The target is a bacterial Bro-N domain-containing protein.

Target sequence: MSSDTKISIRFFDDREVRAVWDEKNAKWWFSALDIVAVLRDQSDYTKNRNYWKYLKAKFKKETNQVVSGTTQLKLMAADGKKYKSDMLDCEGVIALGKEFPSKKANRFIEWFTYSPESIDGKK

Starting antibody Fv, with each chain numbered sequentially: VH: EVQLVESGGGVVQPGRSLRLSCAASGFTFSDFNMHWVRQAPGRGLEWVAVILDDGSITHYVDSVKGRFTISRDNSKNTLYLQMNSLRAEDTAVYFCASSRFFASGVFAYWGQGTLVTVSS VL: DIQMTQSPSSLSASVGDRVTITCRASQSRPYLLNWYQQKPGKAPNLLIFALDYLKSGVPSRFSGSGSGTEFTLTISSLQPEDFAAYYCLQGSGRTVTFGQGTRLEIK

Predicted complex (target, then binder):
């Protein structure tokens, strides 16, 4: 399970989005903190972690299903150690993106679900 | 301009094989997951199979498991579907389609389809 | 398994009419719901993704909405080029499921 797990790293506006393949359920899980960092355009780990904590509490209070689509997986951090990380499935990523009223969030959701970038843009 | 062009369809007897191809141009093929979607005459759309951008993972609808094999050659920008042990219910127009992520259900680009007819 | 039930199966309408097509899913996954248009002899064309995002280049008379397990595609003022088949589609963690389709005909 863990050691042979497929990992994919993609970049949106030079920020990494890490994804882990779940063979049992035939689906991708995405790092919630990576998504928050992209949506907030924020590099500071502590700020992103605190904001994600706030969002989780908000979603629980609102009975929002974003939390029901999460799991925890160990991901390699910059220090080379693995830490448990909250993960979102595809629907959770889109739901999270819809909570951000910005042009960047709309571009991200478009990139994440549909992507005209290979037609128009540079990689 | 993005193009996906299917080929290899035809009329075959039950139990025979066909290999479909989908030639891609106008986009970075290796960045996209590729799918086959079919449509029986007068019927709705049915998803058939997916292969990830690097070819590492495939997944199939249950009715074709063990009979169909999806593959890709990123150096030739080409997607394939090997269809073995064909049955009458496999008769359909077969479309290739592209997506960014497997589970989203968003197919950005489609081919025009190739007809496969399985009849005696 | 996700099941998608689309209604009506066919619909006759006049140019200028407001048209609504409904899709019901066996599970609530609204942000994985997409709508496609298919003209005879052509491939499907994406109209709306992620519930209510309009694909670039699609006319603003098309809109998507819904919550829970019920979703709608609305055409606010039907045009001659809108006569086609329409499909809802819901992604899942394992598969992608299409509705049965709605054929929209000119009255």
């Amino acid at each position: 399970m863990s050691s042979d797990t497929k990992i994919s790293i993609r970049f949106f506006d030079d920020r990494e989005v890490r994804a882990v393949w779940d063979e049992k359920n035939a689906k991708w899980w995405f790092s919630a903190l990576d998504i928050v960092a992209v949506l907030r355009d924020q590099s500071d780990y502590t700020k992103n972690r605190n904001y994600w904590k706030y969002l989780k509490a908000k979603f629980k209070k609102e009975t929002n299903q974003v939390v029901s689509g999460t799991t925890q997986l160990k991901l390699m951090a910059a220090d080379g150690k693995k830490y448990k990380s909250d993960m979102l499935d595809c629907e959770g990523v889109i739901a999270l993106g819809k909570e951000f009223p910005s042009k960047k969030a709309n571009r991200f959701i478009e990139w994440f679900t549909y992507s005209p970038e290979s037609i128009d843009g540079k990689k | 301009e993005v193009q996906l062009v299917e080929s290899g369809g035809g009329v075959v007897q039950p139990g025979r094989s066909l290999r479909l191809s989908c030639a891609a141009s106008g986009f970075t093929f290796s960045d996209f997951n590729m799918h086959w979607v079919r449509q029986a005459p007068g019927r709705g759309l049915e998803w058939v199979a997916v292969i990830l951008d690097d070819g590492s993972i495939t997944h199939y609808v249950d009715s074709v498991k063990g009979r169909f094999t999806i593959s890709r050659d990123n150096s030739k920008n080409t997607l394939y579907l090997q269809m073995n042990s064909l049955r009458a219910e496999d008769t359909a127009v077969y479309f290739c389609a592209s997506s960014r992520f497997f589970a989203s259900g968003v197919f950005a680009y489609w081919g025009q389809g190739t007809l496969v007819t399985v009849s005696s | 398994d996700i099941q998608m039930t689309q209604s009506p199966s066919s619909l006759s309408a006049s140019v200028g009419d407001r048209v609504t097509i409904t899709c019901r899913a066996s599970q609530s996954r609204p942000y994985l719901l997409n709508w496609y248009q298919q003209k005879p002899g052509k491939a499907p064309n994406l109209l709306i993704f992620a519930l209510d995002y309009l694909k670039s280049g699609v006319p603003s008379r098309f809109s998507g909405s819904g919550s829970g397990t019920e979703f709608t595609l609305t055409i606010s003022s039907l045009q001659p080029e809108d006569f086609a088949a329409y499909y809802c589609l819901q992604g899942s963690g394992r598969t992608v499921t299409f509705g049965q389709g709605t054929r929209l005909e000119i009255k």

All structures and binding effects here are computed, not measured.

## Mutant 1

Q: In the starting design, the first reference, light Y31 (CDR-L1) touches target E91, I94, A95 and K98, light L32 touches C90 and E91, and framework light F49 touches E110. What do Y31→V, L32→H and F49→K do together?

A: Predicted binding is greatly reduced, and no reliable complex emerges. The swaps may strip too much nonpolar surface from against the target's helices, but their effects cannot be separated.

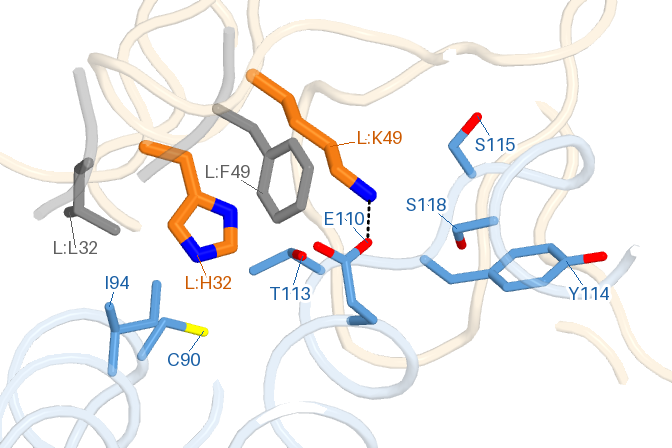
Light F49→K and L32→H near target C90, E110 and Y114, with old side chains gray, new ones orange and target residues blue. These views use one predicted model apiece and draw its polar contacts as dashes; the text goes by what most predictions agree on, which may be fewer bonds.

## Mutant 2

Q: Heavy S104 (CDR-H3) grazes target C90 and T113, while light R29 (CDR-L1) forms a salt bridge with E91 but lies near positive K27. What follows from S104→R with R29→G?

A: Predicted binding is essentially unchanged. Heavy R104 hydrogen-bonds to the target A26 backbone, while light G29 makes no lasting contact. Gains and losses may cancel.

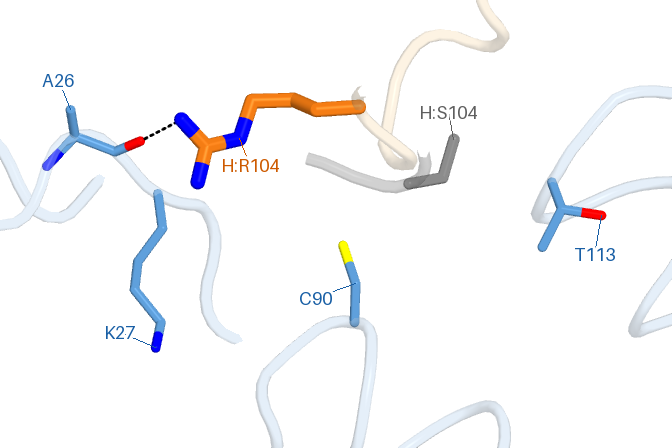
Heavy S104→R beside target A26, K27, C90 and T113.

## Mutant 3

Q: Heavy F101 (CDR-H3) rests on target F30 and F112. How does F101→M fare?

A: It is a comparable predicted binder. Methionine lies against target S8 and R10 instead, suggesting that a ring is not essential here.

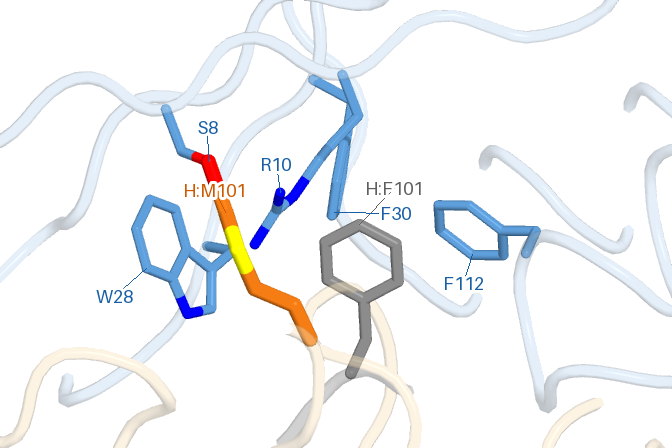
Heavy F101→M with target S8, R10, F30 and F112.

## Mutant 4

Q: Heavy F27 (CDR-H1) has no regular target partner, and light F49 touches target E110. What about F27→Y with F49→Q?

A: This is a far poorer predicted binder, with no dependable pose. Suspicion falls on light 49, the only one of the two in contact, though neither swap is tested alone.

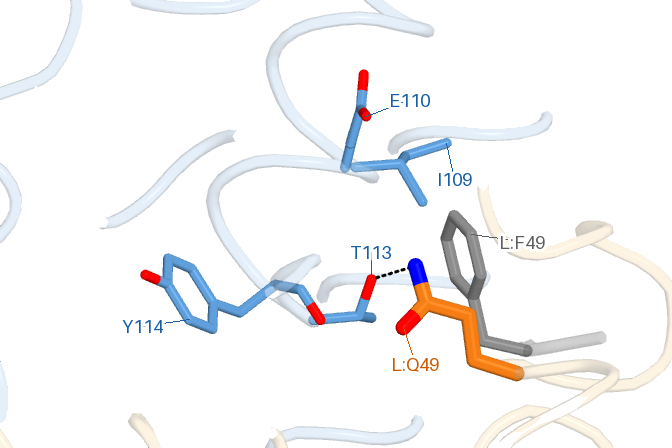
Light F49→Q near target I109, E110, T113 and Y114.

## Mutant 5

Q: Light R94 (CDR-L3) lies against target A26. What does R94→L do?

A: Predicted binding is improved, and this mutant becomes the reference. Leucine meets target W21, its backbone hydrogen-bonds to that of A26, and the pose shifts. A compact nonpolar side chain probably suits the tryptophan better than a long charged one.

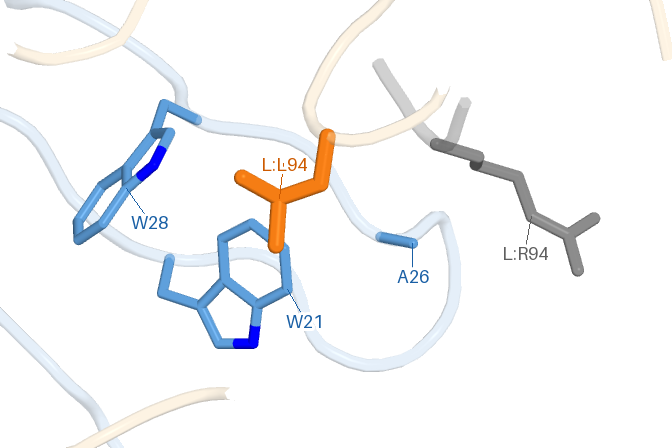
Light R94→L by target W21, A26 and W28, with the old binder overlaid on the new pose.

## Mutant 6

Q: Heavy F32 (CDR-H1) grazes target E117, heavy F102 (CDR-H3) contacts S8, R10, A19, W28, F30 and F112, and light L32 touches C90, E91 and I94. What results from heavy F32→L and F102→H with light L32→D?

A: Predicted binding hardly moves. Heavy L32 has no steady partner, while H102 keeps the aromatic contacts and hydrogen-bonds to the target F112 backbone. That bond may offset placing light D32 beside negative target E91.

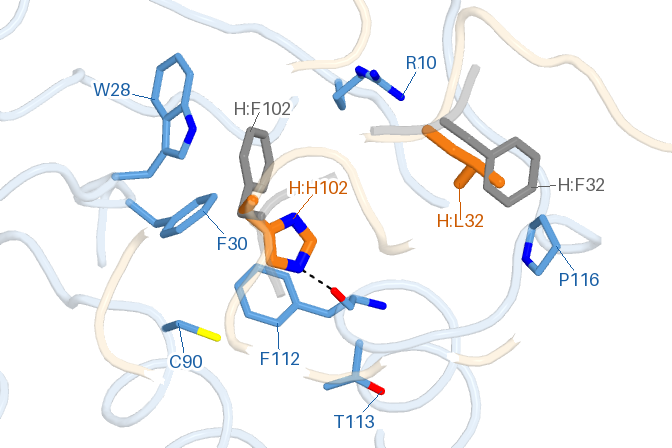
Heavy F102→H and F32→L with target W28, F30, F112 and P116.

## Mutant 7

Q: Heavy D53 (CDR-H2) forms a salt bridge with target R10, and light S92 (CDR-L3) has no steady contact. How do D53→Y and S92→T compare?

A: The prediction stays level with the reference. Heavy Y53 leans on target W28, perhaps making up for the lost bridge, and light T92 remains unengaged.

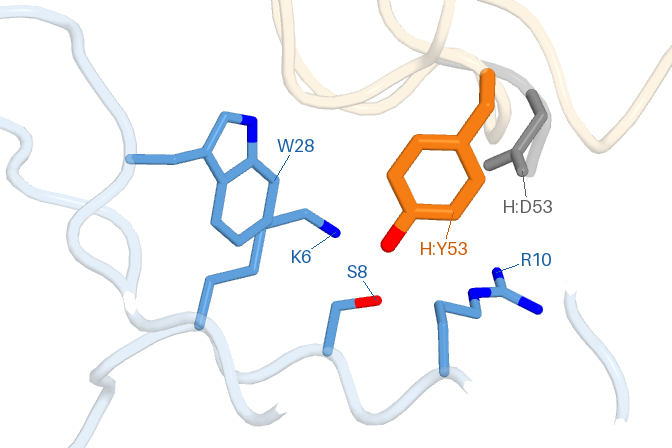
Heavy D53→Y near target R10 and W28.

## Mutant 8

Q: In CDR-H3, heavy R100 touches target S115, and heavy F102 sits among R10, W28, F30, F112 and their neighbours. What happens with R100→H and F102→R?

A: The mutant is a better predicted binder and takes over as reference. Heavy H100 only brushes target F112 through S115. Heavy R102 lies against F30, W111 and F112, hydrogen-bonds to the W111 and F112 backbones, and forms a salt bridge with E117.

These bonds plausibly outweigh repulsion from nearby target R10, although the swaps are not separated. The pose also shifts, with heavy D31 replacing heavy D53 as the partner of R10.

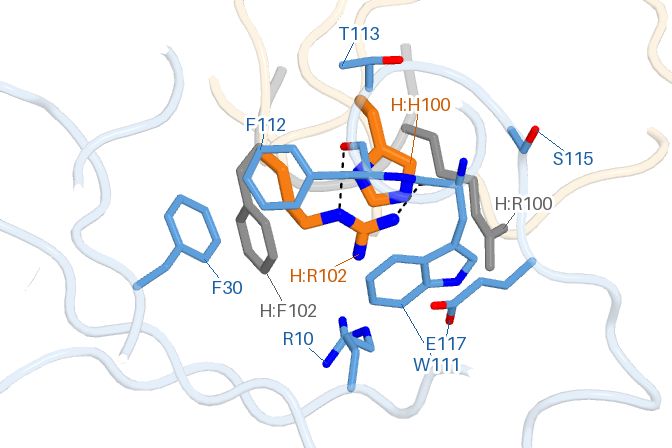
Heavy F102→R and R100→H with target F30, W111, F112 and E117.

## Mutant 9

Q: Light F49 now covers target I109, E110, T113 and Y114. What is the effect of F49→N?

A: Predicted binding is about the same. Asparagine keeps the Y114 contact and hydrogen-bonds to T113, perhaps compensating for lost packing. A polar residue can therefore fit here in this reference, and lost aromaticity is an incomplete explanation for mutants 1 and 4.

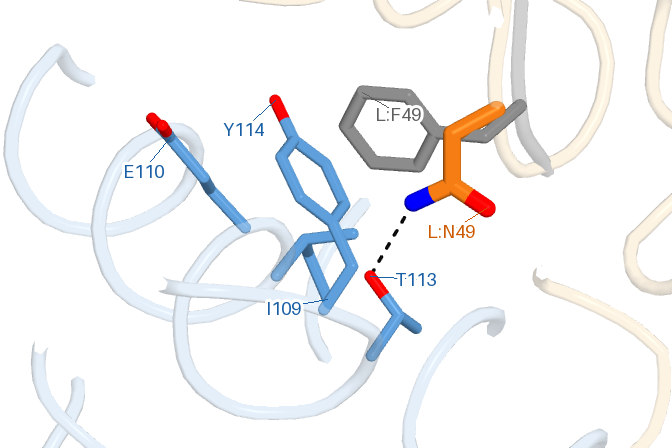
Light F49→N beside target I109, E110, T113 and Y114.

## Mutant 10

Q: In CDR-H3, heavy S104 has no steady partner and heavy A108 touches target Y114, while light Y53 (CDR-L2) contacts K98, N106 and I109. What do S104→N, A108→P and Y53→I bring?

A: They improve predicted binding, giving a new reference. Heavy N104 stays free, heavy P108 keeps Y114, and light I53 keeps N106 and I109. The contacts do not explain the gain; proline may stiffen the loop, or isoleucine may fit the helix more snugly.

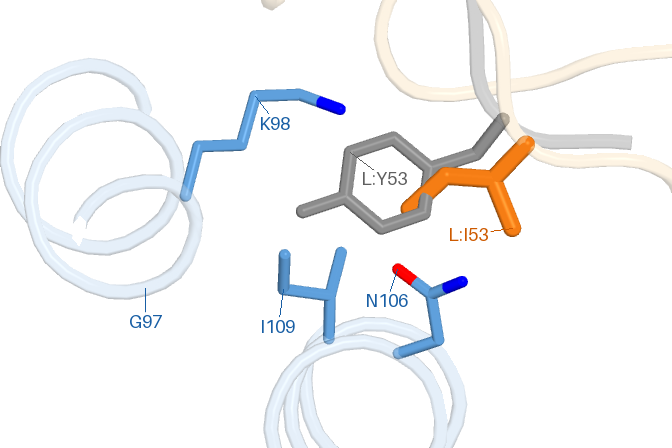
Light Y53→I near target K98, N106 and I109.

## Mutant 11

Q: Heavy D31 (CDR-H1) pairs with target R10, heavy F32 grazes Y114, and heavy R102 bonds to W111, F112 and E117. How do D31→S, F32→Y and R102→F fare?

A: Predicted binding is reduced. Heavy S31 merely brushes target P116, Y32 touches S115 and P116, and F102 returns to W28, F30 and F112. Packing seems not to replace the arginine's polar bonds, though losing the D31 bridge may also count.

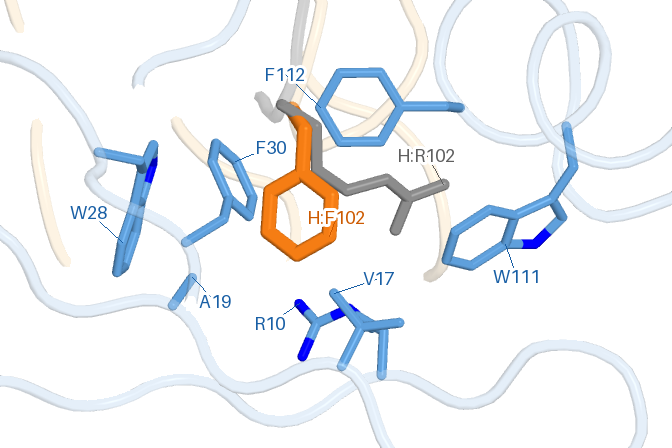
Heavy R102→F among target R10, W28, F30 and F112.

## Mutant 12

Q: Heavy F27 grazes target S118, and heavy D54 (CDR-H2) forms a salt bridge with K6. What comes of F27→Y with D54→Y?

A: There is no clear change in predicted binding. Heavy Y54 lies along target K6, so packing can apparently stand in for that bridge. Heavy Y27 makes no lasting contact, and its tolerance here points again to light F49→Q in mutant 4, albeit in a different background.

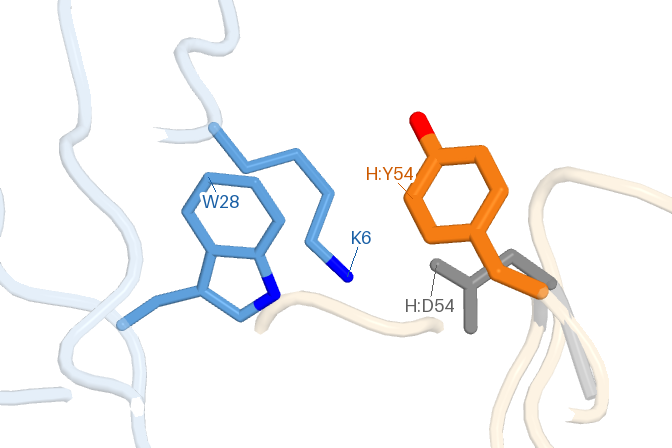
Heavy D54→Y beside target K6 and W28.

## Mutant 13

Q: Heavy R102 bonds to target W111, F112 and E117, light Y31 covers E91, I94, A95 and K98, and light I53 touches N106 and I109. What do R102→D, Y31→S and I53→V do?

A: The result is a much poorer predicted binder. Heavy D102 turns to target W28 and C90, hydrogen-bonding to the W28 backbone. Light S31 bonds to Q65 but loses A95 and K98, and light V53 only skims K98. Charge reversal and reduced helix coverage could both contribute.

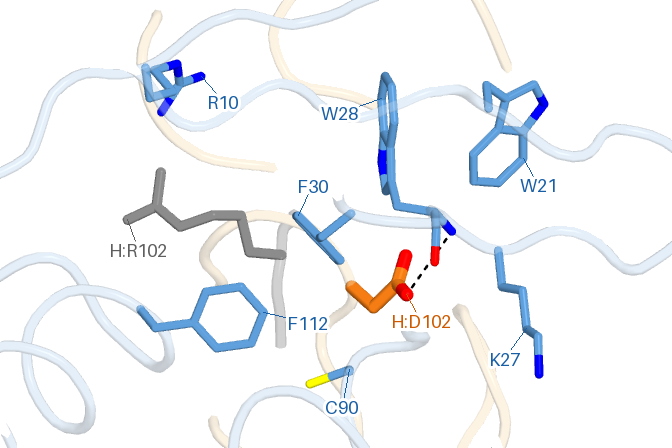
Heavy R102→D with target W28, F30, C90 and F112.

## Mutant 14

Q: Heavy I57 (CDR-H2) brushes target W21 and A26, light Y31 covers E91, I94, A95 and K98, and light I53 touches N106 and I109. What about I57→V, Y31→F and I53→D?

A: Predicted binding falls. Heavy V57 loses contact, light F31 keeps the tyrosine's partners, and light D53 trades its packing for a salt bridge with target K98. That trade is a plausible cost, but the other swaps may share responsibility.

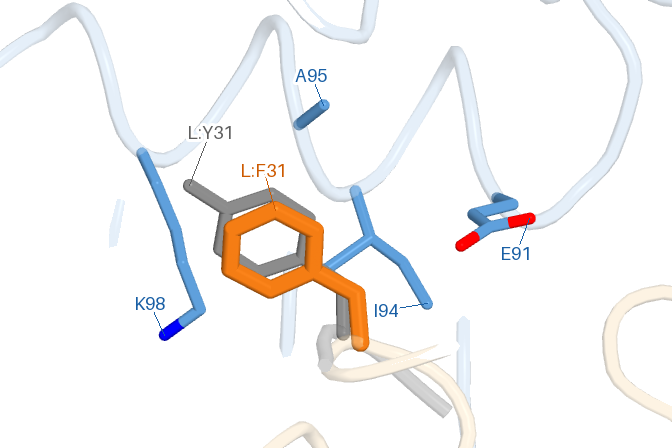
Light Y31→F against target E91, I94, A95 and K98.

## Mutant 15

Q: Heavy R102 bonds to target W111, F112 and E117, while in CDR-L2 light I53 touches N106 and I109 and light K55 touches Y114. What follows from R102→L, I53→R and K55→F?

A: This mutant is a poorer predicted binder. Heavy L102 contacts target W28, F30 and F112 without polar bonds, and light F55 keeps Y114. Light R53 hydrogen-bonds to N106 but approaches positive K98. Both the lost bonds and this repulsion may matter.

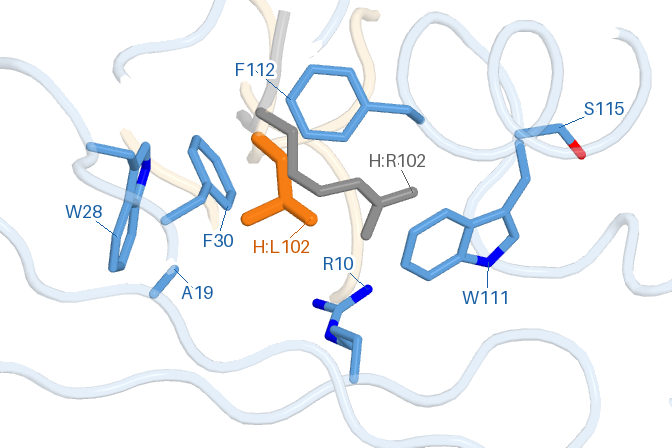
Heavy R102→L among target W28, F30, W111 and F112.

## What the target favors

Mutant 10 is the best overall, a far better predicted binder than the start, with a confidently modelled interface. It carries heavy R100→H, F102→R, S104→N and A108→P, and light Y53→I and R94→L.

Final sequence: VH: EVQLVESGGGVVQPGRSLRLSCAASGFTFSDFNMHWVRQAPGRGLEWVAVILDDGSITHYVDSVKGRFTISRDNSKNTLYLQMNSLRAEDTAVYFCASSHFRANGVFPYWGQGTLVTVSS VL: DIQMTQSPSSLSASVGDRVTITCRASQSRPYLLNWYQQKPGKAPNLLIFALDILKSGVPSRFSGSGSGTEFTLTISSLQPEDFAAYYCLQGSGLTVTFGQGTRLEIK

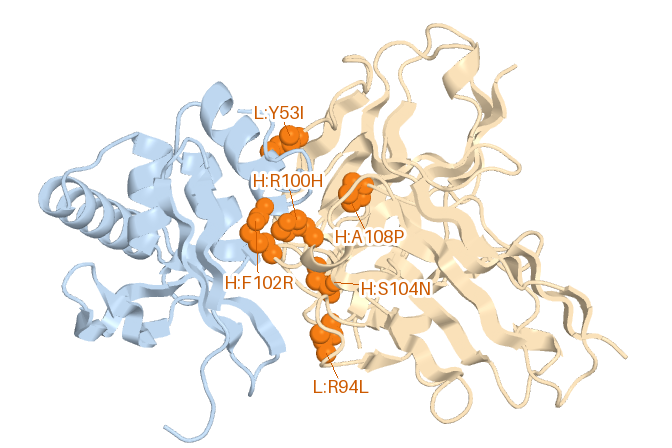
The final complex, with the target pale blue, the binder pale orange and side chains that differ from the start as orange spheres.

The predictions favor arginine at heavy 102, lying against target F30, W111 and F112 while reaching backbone groups and E117. They also favor nonpolar leucine at light 94, near target A26, the only improvement traced to a single swap. Against the target's helices, the favored design puts tyrosine at light 31 over E91 through K98, isoleucine at light 53 on N106 and I109, and proline at heavy 108 on Y114.

Heavy D31, heavy D54, light R29 and light D52 pair with target R10, K6, E91 and K98 respectively, although the D54 and R29 bridges appear replaceable. Light 49 accepts phenylalanine or asparagine, and heavy 101 phenylalanine or methionine.

The predictions discourage giving up heavy R102, shrinking light 31, placing either charge at light 53, or putting lysine or glutamine at light 49. Each of these warnings rests on mutants with several swaps.